Tuning a minibinder against an Apilactobacillus kunkeei protein

The starting design is a 72-residue minibinder that lays its second helix along a helical stretch of the target, a type I restriction modification DNA specificity domain-containing protein from Apilactobacillus kunkeei.

Target: MTKLGELIELTNGRNSGRIKNDEGYAEYSTFDFKNDINMATDYTHNNDDSSFLTYTGQMLFSVVKGDATIVSEHNKGKIIKDFFIKVDVDTNKIYPWYLCYMINESEVVKREKYLNSKGVNVLRFTSSFFKDLNLNIPNMKEQIKIGDLYKYSTANQYLEKKLADNKKEIVKNYLLGL

Starting binder: SEDKEILEIMEKELRKKLKKFKGDKNSDIYIYLKFALKIIKVIKNSDDSDEDDLKFGIRVYRIARQAYDLFR

Predicted complex (target, then binder):
């Protein structure tokens, strides 16, 4: 069992105060965040700590939902507000898609999210919440198996829905359990 | 094992269908088939895949095969 704070570095998004001079950039939205987990984007480390613009392959945590995503190519170059936390992953210690799986789907983390939310008026998952999570970190081979299964099955569920909407009956009989 | 032999057959079938695919390789259906192949390969190449993993791989293959036949 390993404390997540030992495996990652976290940087809060910009406070809702001034972003450097509103340079005409769109804001990274909760809708963008929700969609990006479906895109099977590979994690990329970027050493430009000073930027509050998204880049392809950037991992973010959501302060509001307590979930993780990896920014897709479509959503690069958008302003990261303080609704999100920039995540720098030590890929020698944890596979990034395994981390997404653990944050988003594991029963251990779901329980911690429930306890963090109990009795509060405003739902917040702070950097401290994430750093204090205790996660089971299996060997790297197992992490890659679980992470890649999560990565590709999540993307395929999304694509199944898109294909069903475009070819209305073909996919339903097999993918939606009809 | 017998389970890995079944997965190997499914992998080979999907690879062959992807090579024969004549549509847009940026299309949702091509990407879906490519990711289905990746899932089957992950399950096949894992030493510790269990019966639930195999059942999942078989389901993924069956859906991908039907999608190929309908969109090719």
């Amino acid at each position: 069992m390993t404390k997540l704070g030992e495996l990652i570095e976290l940087t809060n998004g910009r406070n809702s105060g001034r972003i450097k001079n509103d340079e005409g950039y769109a804001e990274y939205s909760t809708f963008d965040f929700k969609n990006d987990i479906n895109m099977a984007t590979d994690y990329t480390h970027n050493n430009d700590d000073s930027s509050f613009l998204t880049y392809t392959g950037q991992m973010l945590f959501s302060v509001v939902k307590g979930d993780a995503t990896i920014v897709s190519e479509h959503n690069k170059g958008k302003i990261i507000k303080d609704f999100f936390i920039k995540v720098d992953v030590d890929t020698n210690k944890i596979y990034p898609w395994y981390l997404c799986y653990m944050i988003n789907e594991s029963e251990v983390v779901k329980r911690e999210k429930y306890l963090n939310s109990k009795g509060v008026n405003v739902l917040r998952f702070t950097s401290s919440f994430f750093k204090d999570l205790n996660l089971n970190i299996p060997n790297m081979k197992e992490q890659i198996k679980i992470g890649d299964l999560y990565k590709y099955s999540t993307a395929n569920q999304y694509l199944e829905k898109k294909l069903a909407d475009n070819k209305k009956e073909i996919v339903k009989n097999y993918l939606l359990g009809l | 094992s017998e389970d890995k032999e079944i997965l190997e057959i499914m992998e080979k079938e999907l690879r062959k269908k992807l090579k024969k695919f004549k549509g847009d390789k940026n299309s949702d259906i091509y990407i879906y088939l490519k990711f289905a192949l990746k899932i089957i390969k992950v399950i096949k190449n894992s030493d510790d895949s269990d019966e639930d993993d195999l059942k999942f791989g078989i389901r993924v293959y069956r859906i991908a095969r039907q999608a190929y036949d309908l969109f090719r």

Binder residues Tyr32, Phe35, Ile39 and Val42 cover a strip running from target Leu149 to Leu163, with salt bridges at either end. Below, residues numbered above 100 are the target's, and the rest are the binder's unless marked otherwise.

All structures and binding outcomes here are computed, not measured. Each mutant is built on and compared with the template, the best design so far.

Q: Weaker or stronger: the binder with aspartate 52 to serine and aspartate 53 to glutamate? Asp52 has no stable target contact, while Asp53 pairs with Lys145.

A: Stronger, by prediction, and both mutations enter the template. Glu53 keeps the salt bridge, Ser52 stays clear, and Ser46 gains a hydrogen bond to Lys145. The longer acid may reach the lysine more comfortably.

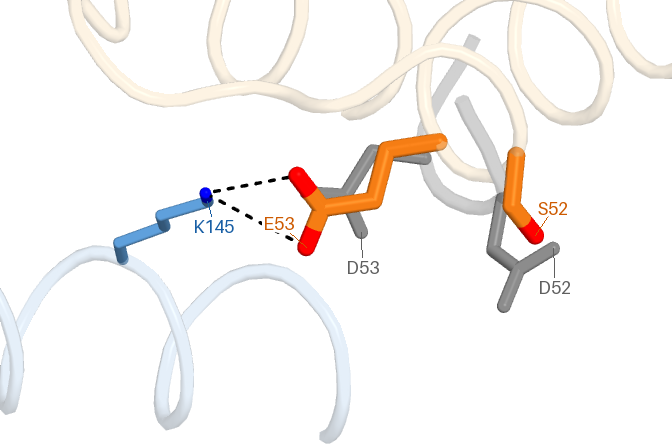
Aspartate 52 to serine and aspartate 53 to glutamate with target Lys145; old side chains are gray, new ones orange and target residues blue. Dashes in these pictures mark polar contacts in a single prediction; the text goes by what most predictions agree on, which may be fewer bonds.

Q: Gain, loss or no change from aspartate 28 to tyrosine and leucine 70 to tyrosine? Asp28 pairs with Lys162 and touches Leu159 and Leu163; Leu70 grazes Tyr174.

A: A large predicted loss. Tyr70 rests on Lys167, and Tyr28 keeps the packing but forfeits the salt bridge, a likely cost.

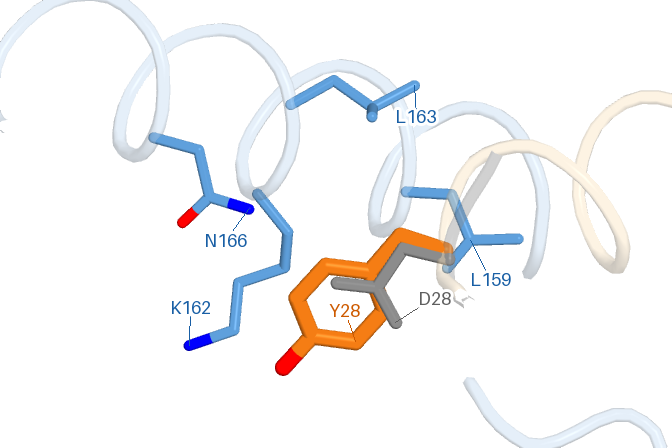
Aspartate 28 to tyrosine beside target Leu159, Lys162 and Leu163.

Q: Is the mutant with phenylalanine 35 to threonine and isoleucine 39 to tyrosine stronger than the template? Both original residues touch Tyr152, and Phe35 also meets target Ala40, Ala155 and Leu159.

A: No, it is predicted to be far weaker, with no reliable placement. Threonine may underfill the nonpolar patch, and tyrosine may crowd its neighbours.

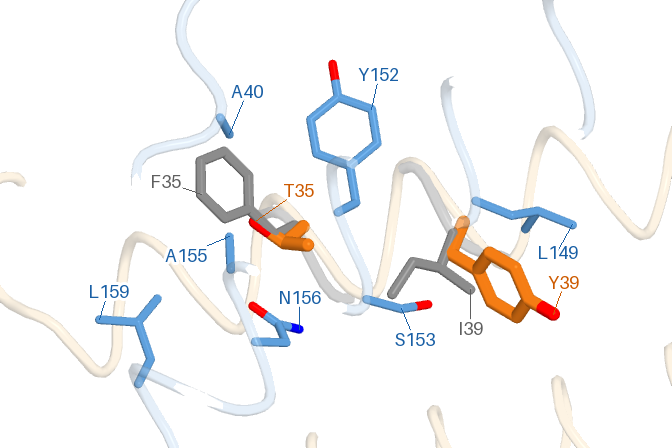
Phenylalanine 35 to threonine and isoleucine 39 to tyrosine, overlaid on the template's pose near target Ala40, Tyr152 and Leu159.

Q: Does glutamate 53 to aspartate, with leucine 70 to tyrosine, favour binding or disfavour it? Glu53 pairs with Lys145, and Leu70 brushes Tyr174.

A: Disfavours it, as modelled. Asp53 still bridges to Lys145 and Tyr70 again lies against Lys167, so the contacts leave the drop unexplained.

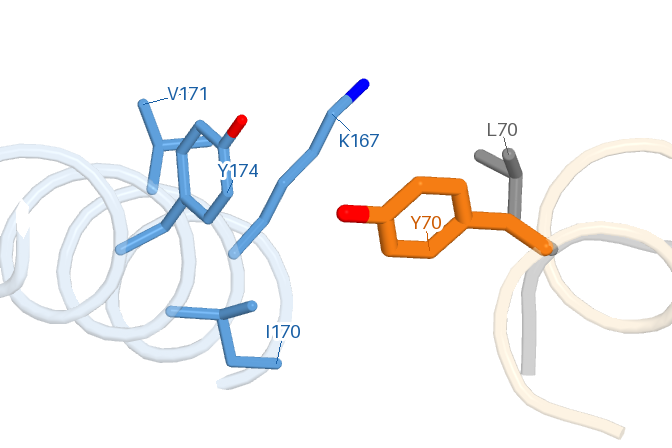
Leucine 70 to tyrosine near target Lys167 and Tyr174.

Q: Keep, cut or indifferent: lysine 38 to leucine with leucine 70 to isoleucine? Lys38 lies against Tyr152, and Leu70 just reaches Tyr174.

A: Cut; predicted binding worsens sharply. Leu38 meets Asp148, Leu149 and Tyr152, while Ile70 holds no contact. The binder shifts and Asp28 loses its bridge to Lys162, so new packing may come at the expense of an existing anchor.

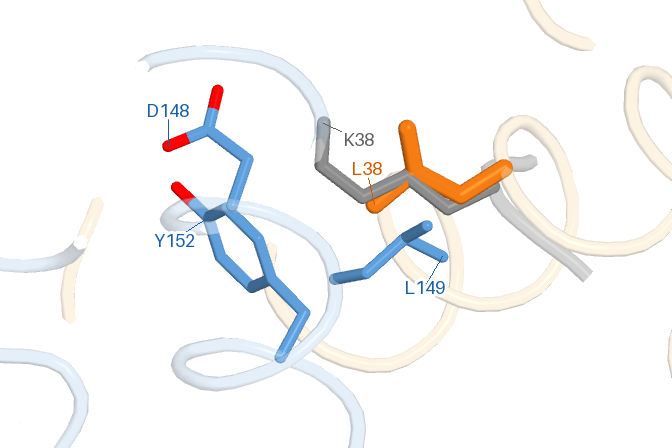
Lysine 38 to leucine near target Asp148, Leu149 and Tyr152, with the template overlaid on the new pose.

Q: Weaker or stronger: the binder with phenylalanine 35 to lysine and phenylalanine 71 to leucine? Phe35 fills the patch around Ala155; Phe71 touches Leu163 and Lys167.

A: Much weaker, by prediction, and no dependable pose emerges. Burying a charge in that nonpolar patch is a plausible cause, though Leu71 may contribute.

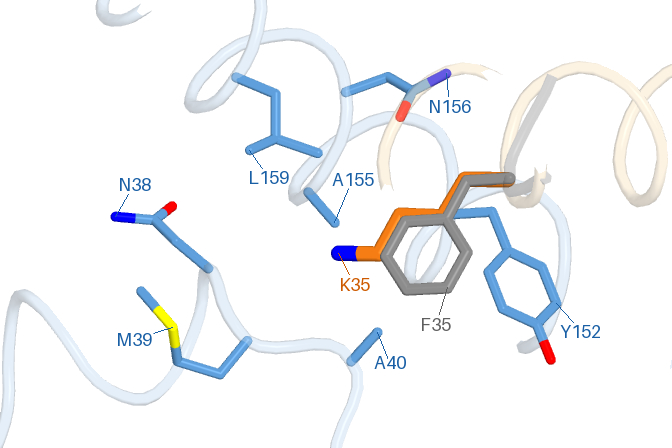
Phenylalanine 35 to lysine, overlaid on the template's pose near target Ala40, Tyr152 and Ala155.

Q: Gain, loss or no change from valine 42 to phenylalanine and arginine 62 to leucine? Val42 sits against Lys145 and Leu149; Arg62 has no regular target partner.

A: A large computed loss, with the binder's position uncertain. The ring may be too big for valine's space.

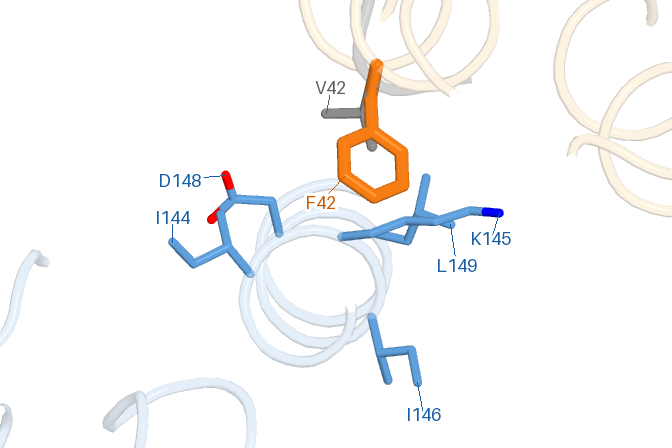
Valine 42 to phenylalanine, overlaid on the template's pose near target Lys145 and Leu149.

Q: Is the mutant with aspartate 28 to glutamate and glutamate 53 to aspartate stronger than the template? The original acids pair with Lys162 and Lys145, respectively.

A: No, weaker in the prediction. Both bridges survive and Leu70 gains Lys167, but Glu28 leaves Leu163 and Ile43 leaves Leu149. Side-chain length seems to matter alongside charge.

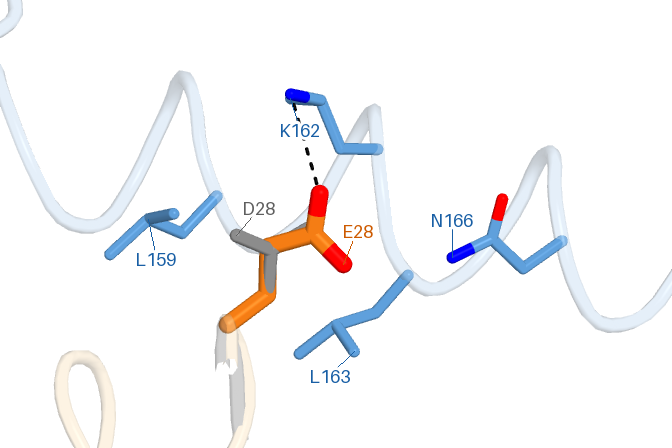
Aspartate 28 to glutamate beside target Leu159, Lys162 and Leu163.

Q: Does aspartate 48 to leucine, with glutamate 53 to aspartate, favour binding or disfavour it? Both original acids pair with Lys145, though Asp48 also sits near the like-charged Glu142.

A: Strongly disfavours it, as modelled. Leu48 only skims Lys145 and Leu149, and Asp53 skims Tyr101 and Ile146. Lys145 loses both bridges and its hydrogen bond from Ser46, probably outweighing any relief from repulsion.

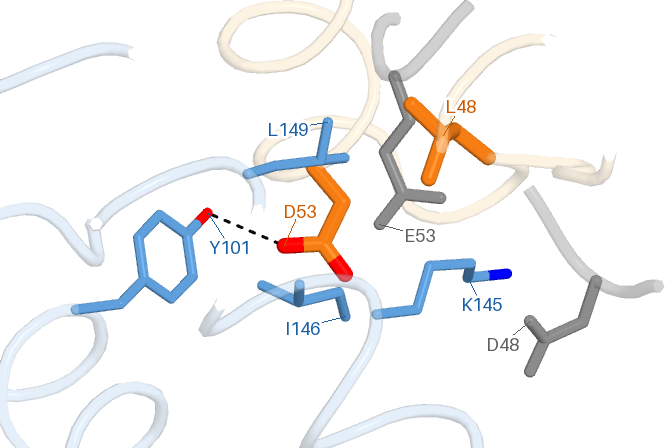
Aspartate 48 to leucine and glutamate 53 to aspartate near target Tyr101, Lys145, Ile146 and Leu149, with the template overlaid on the new pose.

Q: Keep, cut or indifferent: isoleucine 63 to phenylalanine with glutamine 66 to isoleucine? Ile63 grazes Glu160, and Gln66 makes no lasting contact.

A: Indifferent; predicted binding is about flat, and the template stays. Phe63 and Ile66 engage the target no more than their predecessors.

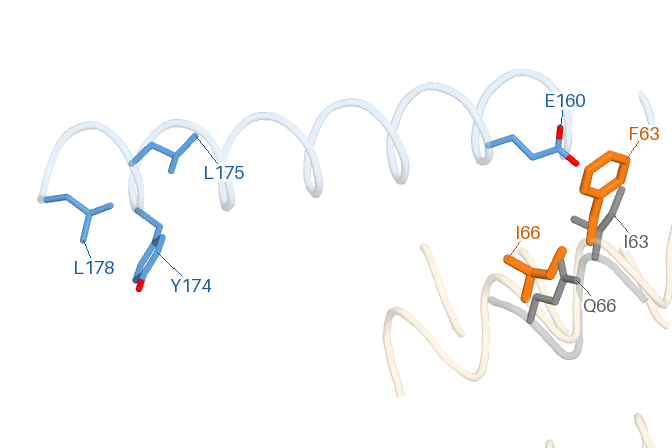
Isoleucine 63 to phenylalanine and glutamine 66 to isoleucine with target Glu160 and Tyr174.

Q: Weaker or stronger: the binder with isoleucine 31 to leucine and arginine 62 to proline? Ile31 leans on Leu159, while Arg62 lacks a stable target contact.

A: Weaker, by prediction. Leu31 only brushes Asn156 and Leu159, and the binder shifts, bringing Asp50 and Glu53 near Glu142 and losing the hydrogen bonds from Tyr32 and Ser46. Pro62 stays off the target but may distort the binder's third helix.

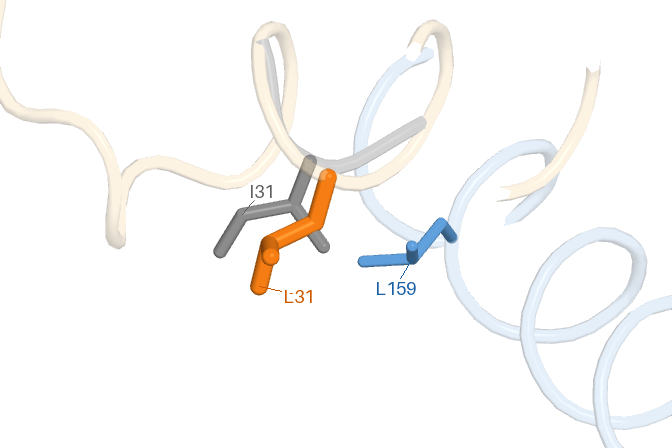
Isoleucine 31 to leucine beside target Leu159.

Q: Gain, loss or no change from valine 42 to aspartate and serine 46 to tryptophan? Val42 touches Leu149 and Lys145, and Ser46 hydrogen-bonds to that lysine.

A: A large predicted loss, with no trustworthy pose. Aspartate probably suits the leucine poorly, and tryptophan may not fit where serine does.

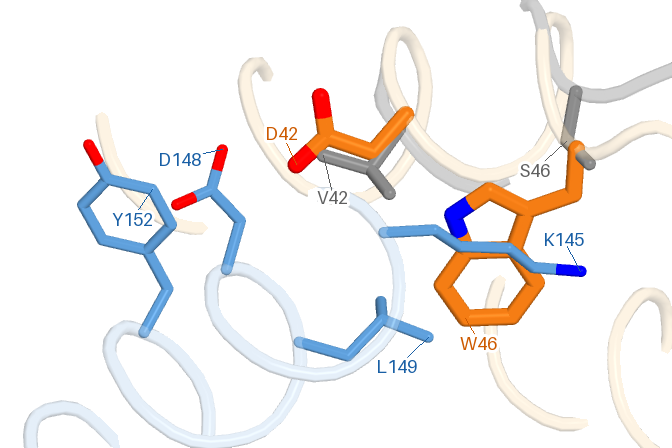
Valine 42 to aspartate and serine 46 to tryptophan, overlaid on the template's pose near target Lys145 and Leu149.

Q: Is the mutant with alanine 36 to serine and leucine 70 to glutamate stronger than the template? Ala36 lightly touches Asn156, as Leu70 does Tyr174.

A: Yes, stronger in the prediction, and both mutations join the template. Ser36 hydrogen-bonds to Asn156, which loses its backbone hydrogen bond with Tyr32, and Glu70 forms a salt bridge with Lys167. Either new polar pairing could supply the gain.

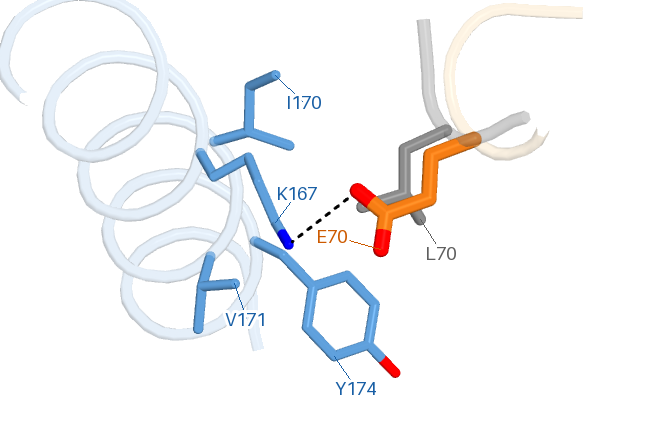
Leucine 70 to glutamate near target Lys167 and Tyr174.

Q: Does isoleucine 29 to alanine, with tyrosine 68 to phenylalanine, favour binding or disfavour it? Ile29 rests on Leu163; Tyr68 has no consistent target contact.

A: Disfavours it, as modelled. Ala29 scarcely reaches Leu163, and Phe68 stays clear. Phe71 now touches Leu163, apparently without making up for the lost isoleucine.

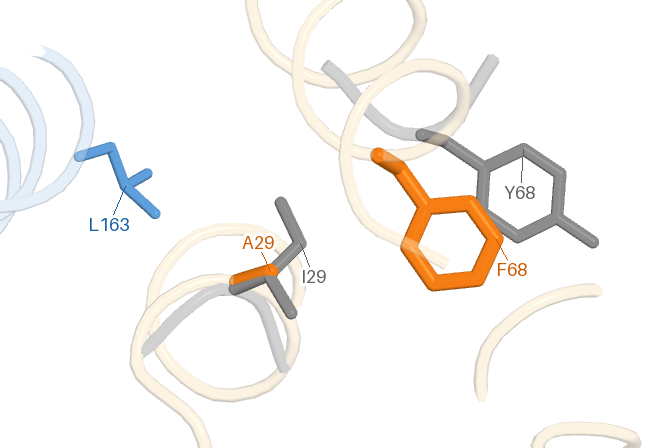
Isoleucine 29 to alanine and tyrosine 68 to phenylalanine with target Leu163.

Q: Keep, cut or indifferent: isoleucine 31 to lysine with phenylalanine 56 to tyrosine? Ile31 lies on Leu159, and Phe56 grazes Ser153.

A: Indifferent; computed binding is roughly level, so neither mutation is kept. Tyr56 hydrogen-bonds to Ser153, and Ser36 and Ile39 add contacts with Asn156. However, Lys31 hardly meets Leu159, and Tyr32 loses its hydrogen bond to Glu160. These effects may cancel.

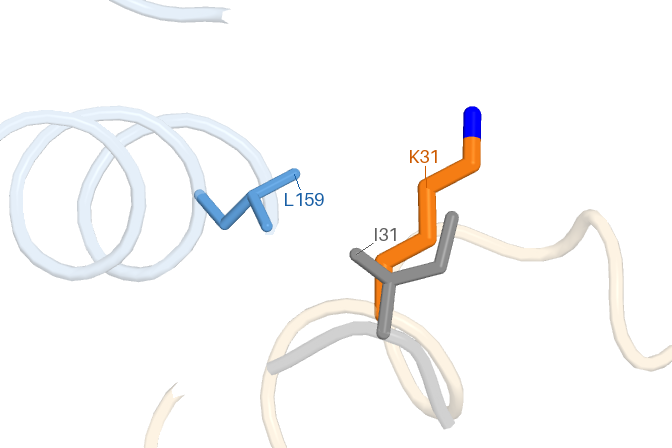
Isoleucine 31 to lysine beside target Leu159.

The best design overall carries alanine 36 to serine, aspartate 52 to serine, aspartate 53 to glutamate and leucine 70 to glutamate. It is predicted to bind better than the start, through a confidently modelled interface.

Final binder: SEDKEILEIMEKELRKKLKKFKGDKNSDIYIYLKFSLKIIKVIKNSDDSDESELKFGIRVYRIARQAYDEFR

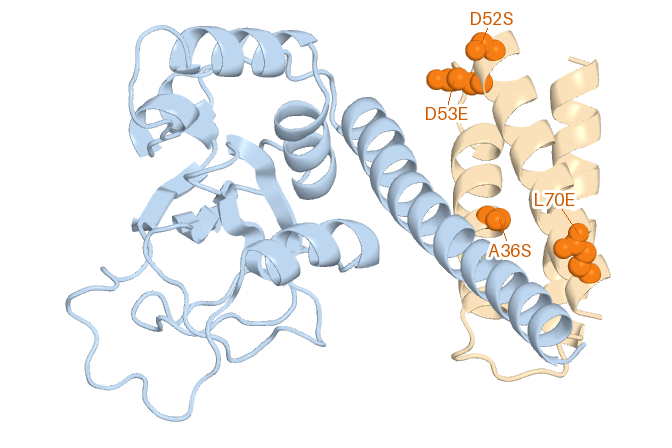
The final complex, with the target pale blue, the binder pale orange and side chains that differ from the start as orange spheres.

Against this target, the predictions favour a closely fitted nonpolar face: aromatic Tyr32 and Phe35, supported by Ile29, Ile39, Ile43 and a compact Val42, along target Leu149 to Leu163. Around it they favour acids facing lysines, with Asp28 at Lys162, Asp48 and Glu53 at Lys145, and Glu70 at Lys167. Small hydrogen-bonding side chains, Ser36 and Ser46, suit Asn156 and Lys145.

Because the mutations come in pairs, individual contributions remain inferences. Still, the predictions argue against threonine or lysine at binder position 35, bulk or charge at 42, trimming Ile29, proline within the third helix, and trading a salt bridge for extra packing.